# Minibinder design against a Heteroscleromorpha Fe2OG dioxygenase domain-containing protein

The target is an Fe2OG dioxygenase domain-containing protein from Heteroscleromorpha.

Target sequence: MEDPIKWPPVFEELRPSLQDNQSMSPAITVAPFLKEGLSLSNALTPEECKAIVSLTESKGYQDASQYCYMYNDRYNDRYMSDDPKLSEFIWDRLKPYIPARVEAFDAQWSLEGLNTRFRFCKYVSGHYFGAHTDGIYTINSDHKSILTCMFYLNGTDEFEGGLTNFITHKTRKLKHSVTPEPGLCVIFPQANLDFYHEGTKVTSGVKYIMRTDVMYKRITS

Starting binder: EIKKFKFKNYNVILQQLGKNDFYLILISEDGVEDIGGGNFKSQRYTVDDDDDEDFDEDDLILLVKIFLQFHLDDFQDYYIDDIKLV

The two are predicted to dock like this:
Amino acid sequence: MEDPIKWPPVFEELRPSLQDNQSMSPAITVAPFLKEGLSLSNALTPEECKAIVSLTESKGYQDASQYCYMYNDRYNDRYMSDDPKLSEFIWDRLKPYIPARVEAFDAQWSLEGLNTRFRFCKYVSGHYFGAHTDGIYTINSDHKSILTCMFYLNGTDEFEGGLTNFITHKTRKLKHSVTPEPGLCVIFPQANLDFYHEGTKVTSGVKYIMRTDVMYKRITS
Amino acid sequence: EIKKFKFKNYNVILQQLGKNDFYLILISEDGVEDIGGGNFKSQRYTVDDDDDEDFDEDDLILLVKIFLQFHLDDFQDYYIDDIKLV
Repeated sequence: MEDPIKWPPVFEELRPSLQDNQSMSPAITVAPFLKEGLSLSNALTPEECKAIVSLTESKGYQDASQYCYMYNDRYNDRYMSDDPKLSEFIWDRLKPYIPARVEAFDAQWSLEGLNTRFRFCKYVSGHYFGAHTDGIYTINSDHKSILTCMFYLNGTDEFEGGLTNFITHKTRKLKHSVTPEPGLCVIFPQANLDFYHEGTKVTSGVKYIMRTDVMYKRITS
Repeated sequence: EIKKFKFKNYNVILQQLGKNDFYLILISEDGVEDIGGGNFKSQRYTVDDDDDEDFDEDDLILLVKIFLQFHLDDFQDYYIDDIKLV
């Protein structure tokens, strides 16, 4: 069951640095990748990215490394926030680009919003996320996340390695590679073997990301 | 061709229908209705990727994990270690 611990929101401390959604410049642009993935350029401004990194660093990241014998290793640090207002802010910005309706697991799903829980991840030299599929956040059987929503908060001018590679599950043949850049957002299916992916090892510098989930409601027939 | 997996009080039956084509059944033991308001789910699962090699046991466990993760509440990634081929 969902744990009762709530992590403090960060929206009010970020708000002075956030660009008004009605005046985004440059404009958000969308490129599809693979069958159901979306890449959104300029989804955050460079100033927004810097503010998020600075704030979460001031709050302090904690070791979130996890070894899994059969599935994946994850080596990173993490800061957590339960933030309905940040979720609403990001939702207002991204909603026009997110699929209003998706098919998954023999059902149709309608777009509901973003998870209010944000994960801010920090990867230092030697850190990586072994190949995996992303997990599902479940409110109940009719309310689940279907897509990941992940932002890069900095780019390869500040670190080496740290790519997001979508690969085949057995022979790890490269299908698509995402090179981090500040404000780039990727949206892709969770619990889907065709979106098996890894975060490659950071070999120098520090990589930062912000992640939430896109929430859907099951359409009953 | 048909394999059975156990996870806690659940059984998963997996039938490979083709190279990348599967049929899966999730069954809650003793008729407990904790799978989306019922006690079983079944579905076809097709992998679009052409990965040149066949699924081995570890690949099938990964499919079972994905299937459980979607249908069970509070499924954690590390639970993959608790999925056992029967």

All structures and outcomes here are computed rather than measured, with each change judged by how a prediction model rates the interface.

Trial 1. The starting binder receives D48N/F55Y/I66V/Q76K. Loop residue D48 forms a salt bridge with target K35 and a backbone hydrogen bond to target D194, whose negative charge lies close to its own. F55 rests on target H169 and L193, I66 in helix 1 on target A191 and L193, and Q76 has no lasting contact. Predicted affinity is higher, and this variant becomes the incumbent, the best design so far. N48 loses the salt bridge but adds a hydrogen bond to D194, Y55 lies against target H169 and K170, and V66 also reaches target T133. Relief of charge repulsion may help, though the trial cannot apportion credit.

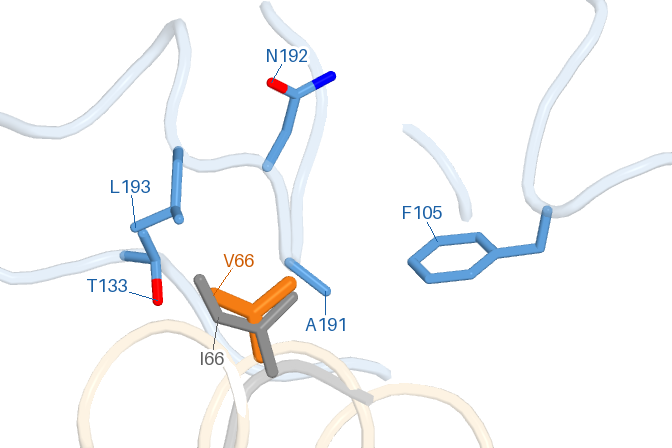
I66V beside target T133, A191 and L193, with the old side chain gray, the new one orange and target residues blue. These views use one predicted model apiece and draw its polar contacts as dashes; the text counts only contacts that most of the models share.

Trial 2. R44N alters a strand 4 residue whose backbone hydrogen-bonds to target D106. The variant is far less likely to bind, by the model, which cannot place it reliably. Asparagine could make the same backbone bond, so that contact does not explain the result. Losing a positive charge near an acidic residue is one possibility.

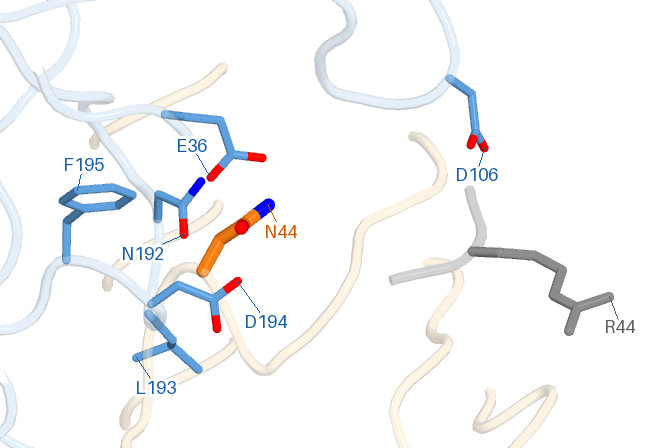
R44N laid onto the earlier pose, near target D106, L193 and D194.

Trial 3. Q43W/Y45I/D49N/I61M changes the strand, loop and helix together. Q43 and Y45 lie on target F105, and Y45 hydrogen-bonds to the backbone of target L193. D49 contacts target T168 and H169, while I61 meets target M70. The set is predicted to destabilize the complex greatly, and no dependable pose emerges. Isoleucine lacks the tyrosine's ring and hydroxyl, but any of the replacements could be responsible.

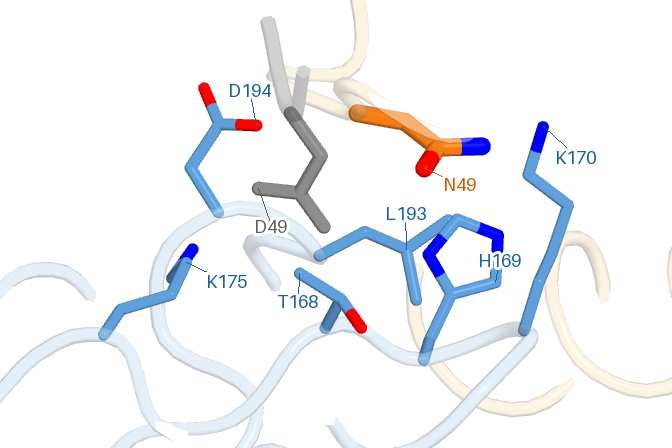
D49N laid onto the earlier pose, near target T168, H169 and K175.

Trial 4. L62N replaces a helix 1 leucine nestled against target H169, L193 and Y196. Predicted affinity is lower. N62 only grazes L193 and Y196, and binder D58 and I61 come away from target M70. A polar amide is probably a poor substitute for leucine on this largely nonpolar patch.

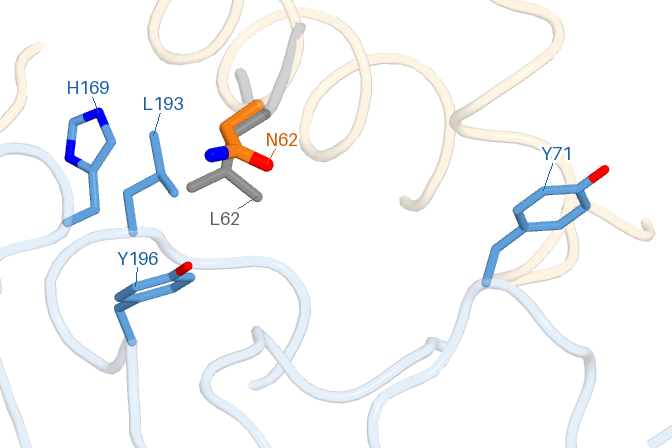
L62N among target Y71, H169, L193 and Y196.

Trial 5. F67I changes a helix 1 residue that has no persistent contact with the target. It is predicted to stabilize the complex and joins the incumbent. I67 just brushes target F105. Elsewhere, binder Q43 gains a hydrogen bond to target D106, D49 a backbone bond to target D194, and D58 packing against target Y71, although Y55 leaves target H169. The benefit seems indirect, perhaps because a smaller side chain lets the helix and strand settle better.

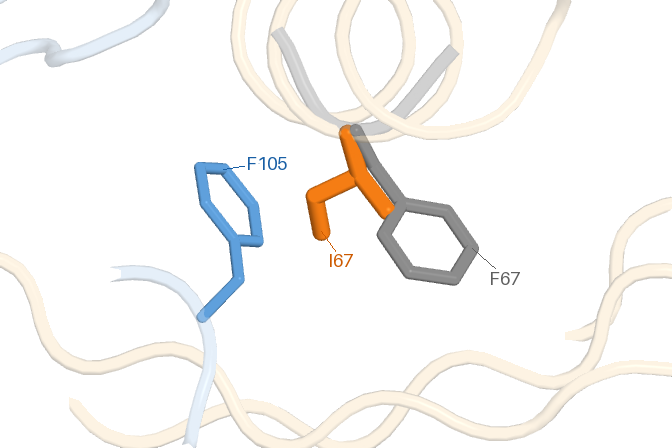
F67I near target F105.

Trial 6. D77N removes the charge from a helix 2 residue in glancing contact with target Q66, F129 and T133. By the model, the binder is much less likely to bind. The pose shifts, N77 holds no contact, and binder D49 parts from target T168 and H169. The aspartate's slight contacts hardly account for this; it may instead support the binder's local structure.

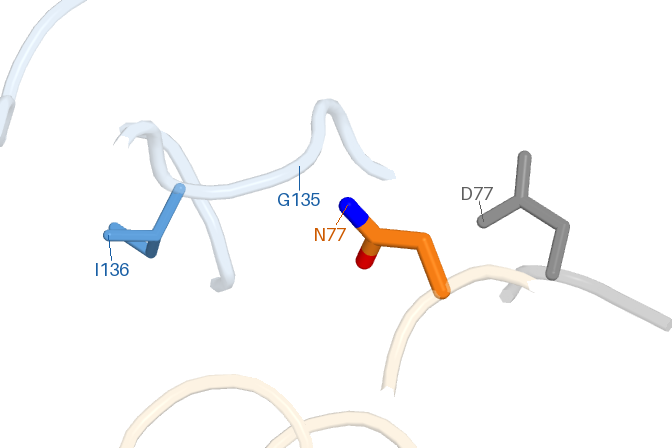
D77N near target G135 and I136, with the old binder laid onto the new pose.

Trial 7. D74F puts an aromatic ring at a loop position that does not regularly touch the target. Predicted affinity falls. F74 finds no partner either, so the contacts offer no explanation.

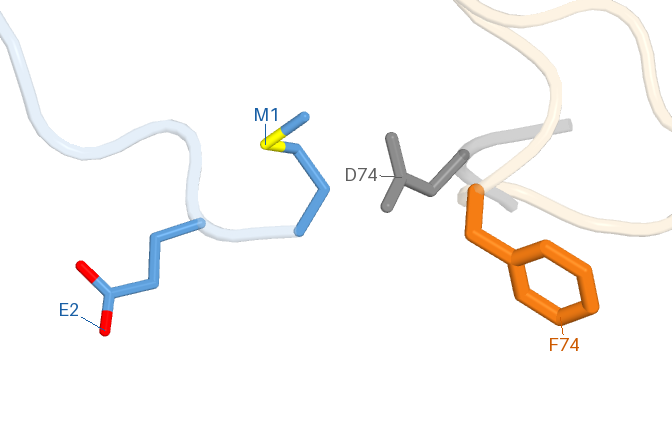
D74F with target M1 and E2.

Trial 8. G36D adds a charged side chain to a loop glycine with no sustained target contact. The replacement is predicted to destabilize the complex severely. D36 makes no stable contact, yet the pose moves: binder Q43 and Y45 leave target F105, while binder F70 picks up target G135 and A191. Glycine permits backbone angles that other residues disfavor, and this loop may need them.

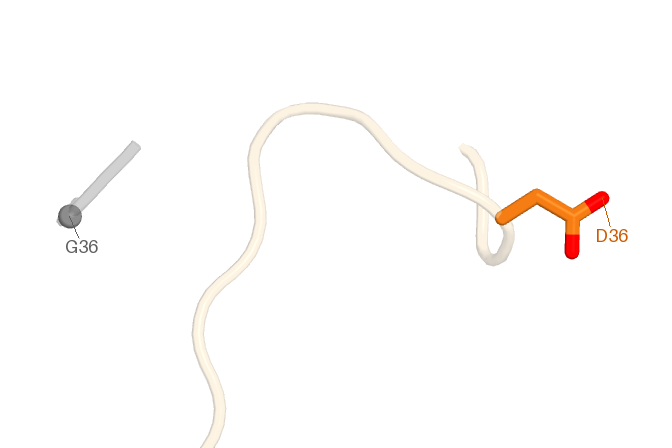
G36D with the old binder laid onto the new pose and no target residue close enough to draw.

Trial 9. R44N is now made in the incumbent carrying I67, where R44 only skims target D106. Predicted affinity is far lower, and the model again settles on no trustworthy pose. The arginine appears to matter more than its contacts suggest, perhaps through charge or by supporting strand 4.

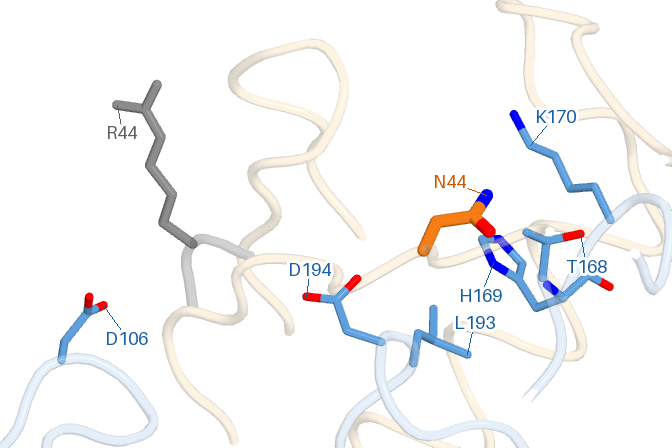
R44N laid onto the earlier pose, near target D106, H169 and L193.

Trial 10. In S28D/Q43L/V66N/D74N, S28 and D74 start without lasting contacts. Q43 engages target F105 and D106, and V66 sits against target T133, A191 and L193. Binding becomes much less likely, by the model. L43 keeps only a faint contact with D106. N66 hydrogen-bonds to T133 and the backbone of target N192 but gives up L193. The new polar bonds may not repay the lost packing, though no replacement is isolated.

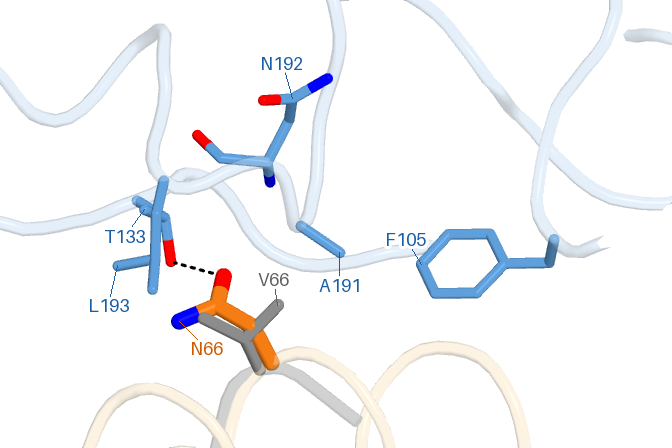
V66N among target T133, A191, N192 and L193.

Trial 11. The replacements are Y23L/Q43I/Y55F/Q69R. Y23 in strand 3 has no regular target contact, Q43 meets target F105 and D106, and Y55 leans on target K170. Q69 in helix 1 hydrogen-bonds to target T133 and packs against target A191. Predicted affinity drops sharply, with no reliable placement of the binder. Arginine might crowd the site at 69, or leucine might weaken the fold at 23; the cause is unresolved.

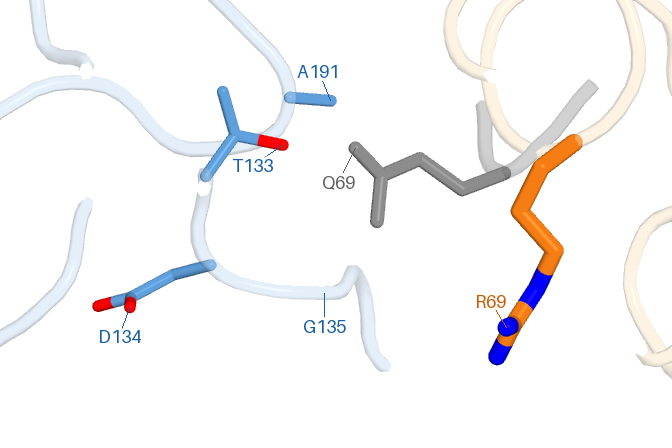
Q69R near target T133, G135 and A191.

Trial 12. Y45R replaces the strand 4 tyrosine that lies on target F105 and hydrogen-bonds to the backbone of target L193. It is predicted to destabilize the complex strongly and yields no credible pose. A flexible, charged arginine probably cannot reproduce the combination of flat ring and well-placed hydroxyl, which isoleucine in trial 3 also lacks.

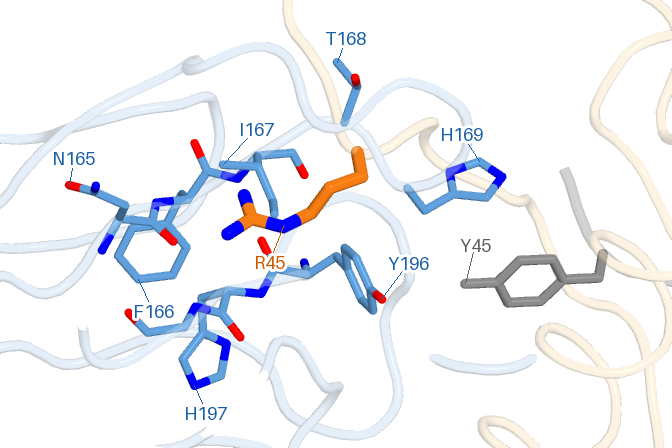
Y45R laid onto the earlier pose, near target T168, H169 and Y196.

Trial 13. Q43F/N48D/Y55F/K76D includes two returns to starting residues. Beforehand, Q43 contacts target F105 and D106, N48 hydrogen-bonds to target D194, Y55 rests on target K170, and K76 has no firm partner. The model rates this variant less likely to bind. F43 retains F105 but loses the bond to D106, F55 adds target H169, and D76 grazes target Q66. D48 recovers its salt bridge to target K35, along with the like charge beside D194. Either the lost bond or that repulsion could contribute.

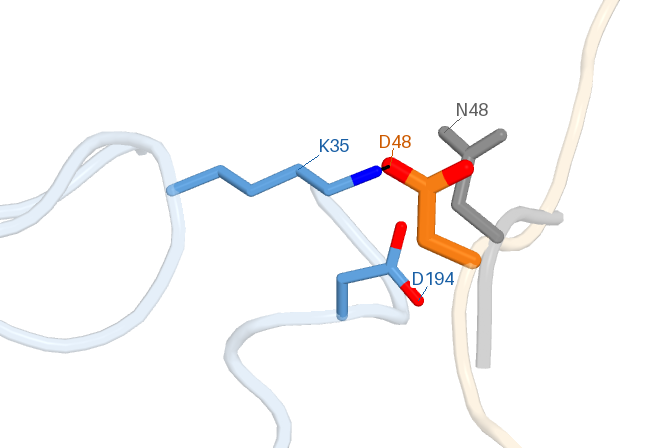
N48D with target K35 and D194.

Trial 14. R44Q/D49R/D51N/D59E falls mostly on the binder's acidic stretch. D49 forms a salt bridge with target K175 and bonds to target H169 and D194. D51 hydrogen-bonds to target T168, K170 and T171, D59 packs on K170, and R44 brushes target D106. Predicted affinity is much lower. The binder adopts a different pose, with R49 and N51 disengaged, E59 bonded to target T138, and Q44 faintly touching target M70 and Y71. Stripping negative charge from a loop facing lysines is a plausible cause, but position 44 is also sensitive.

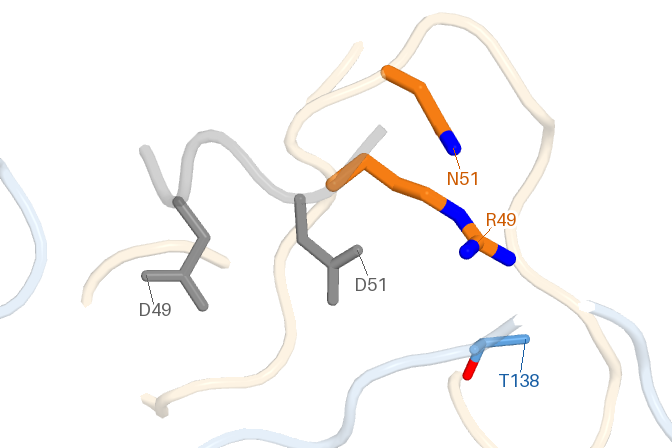
D49R and D51N with target T138, the old binder laid onto the new pose.

Trial 15. N48D alone changes the asparagine that hydrogen-bonds to target D194. It is predicted to destabilize the complex greatly. D48 pairs with target K35, but its neighbor D49 loses target T168, H169 and K175. Repulsion from D194 probably unsettles the loop, which suggests that D48N helped in trial 1. The milder loss in trial 13 implies that the cost depends on the surrounding sequence.

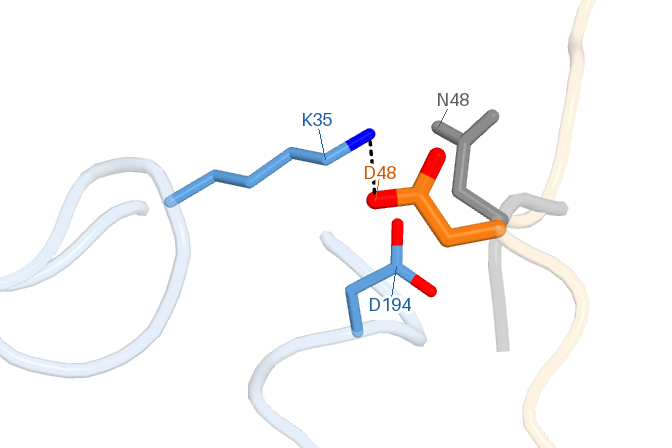
N48D on its own, with target K35 and D194.

Trial 16. D58N/I67L/D74V/Y78I touches both helices. D58 packs on target Y71 and bonds to it through the backbone, I67 skims target F105, D74 has no lasting contact, and Y78 lies on target Q66. Predicted affinity is lower. L67 packs more fully on F105, but N58 scarcely reaches Y71, I78 loses Q66, and V74 stays unengaged. Those losses may outweigh the gain, or the replacement at 74 may itself be costly.

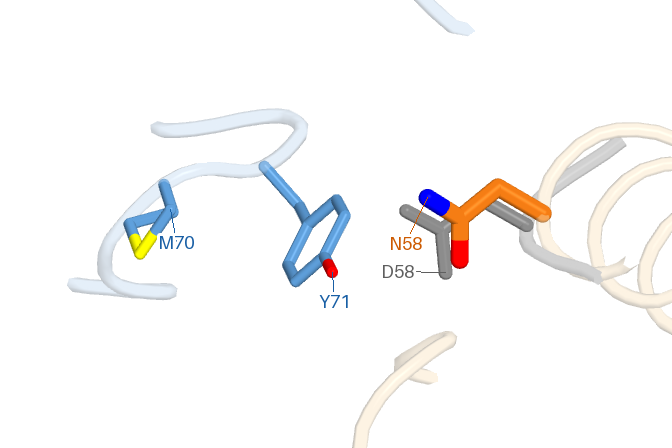
D58N beside target M70 and Y71.

Trial 17. In Q43I/Y55F/Q69E/I80E, the outgoing Q43 contacts target F105 and D106, Y55 target K170, and Q69 target T133 and A191. I80 in helix 2 covers target Y71. The variant is far less likely to bind, by the model. I43 only grazes F105, F55 adds target H169, and E69 moves to target G135 and I136. Both E80 and binder D58 lose Y71. A carboxylate likely suits that ring poorly, though the blame cannot be separated.

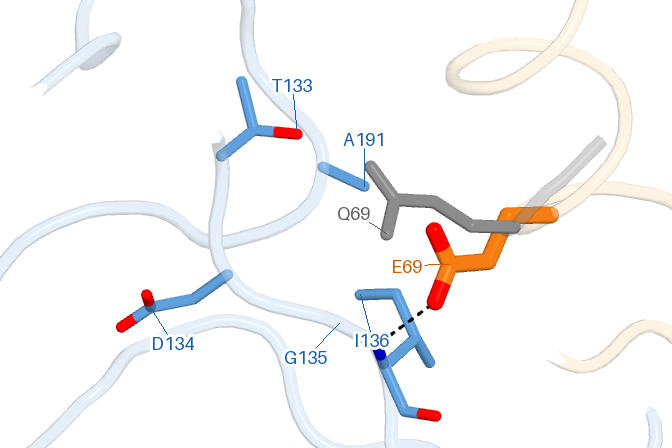
Q69E near target T133, G135, I136 and A191.

Trial 18. H71S shortens a helix 1 residue in light contact with target F105. It is predicted to destabilize the complex. S71 holds no contact, the pose shifts, and binder D58 and I80 slip off target Y71. The histidine's bulk may help position the helix.

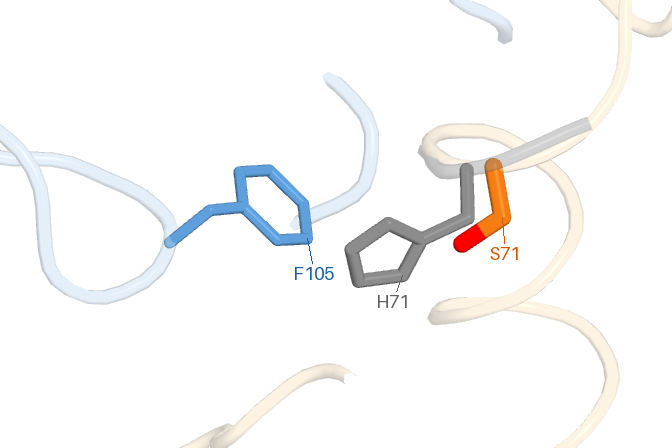
H71S near target F105.

The best design overall is the incumbent from trial 5, carrying D48N/F55Y/I66V/F67I/Q76K. Its predicted affinity is far higher than the starting binder's, and its interface is modelled with confidence.

Final binder: EIKKFKFKNYNVILQQLGKNDFYLILISEDGVEDIGGGNFKSQRYTVNDDDDEDYDEDDLILLVKVILQFHLDDFKDYYIDDIKLV

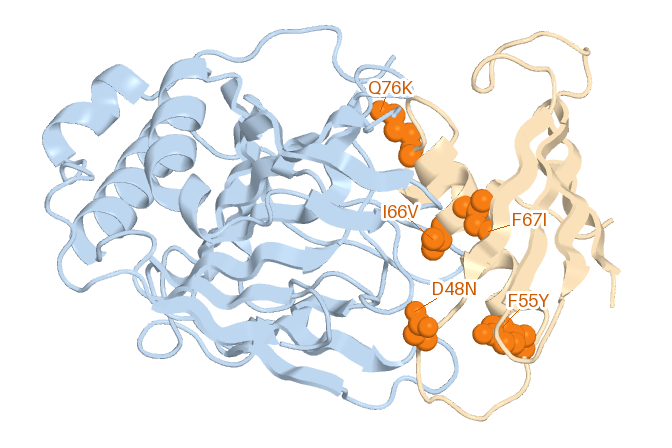
The final complex, with the target pale blue, the binder pale orange and side chains that differ from the start as orange spheres.

Against this target, the predictions favor a nonpolar helix face flanked by an acidic loop and a strand bearing tyrosine. On the helix, binder L62, L63 and V66 cover target L193 and its surroundings, and F70 lies against target F105, W109, I136 and K144. Binder I61 and I80 cover target M70 and Y71. Of these binder positions, only 62 is tested alone, and it prefers leucine to asparagine. Position 67, at the edge, prefers isoleucine to phenylalanine.

On the strand, the predictions favor Y45 for target F105 and the L193 backbone, with R44 retained. Q43, which bonds to target D106, is also worth keeping, although it is only ever replaced in combination. In the loop, binder D49 and D51 suit the target's lysines and threonines from T168 to K175, while position 48 is best as a neutral hydrogen-bond partner for target D194.

The predictions argue against a negative charge at 48, a polar residue at 62 and arginine at 45. They also discourage treating binder G36, H71, D74 and D77 as free positions, since each has little or no target contact yet loses predicted affinity with the single replacement tried.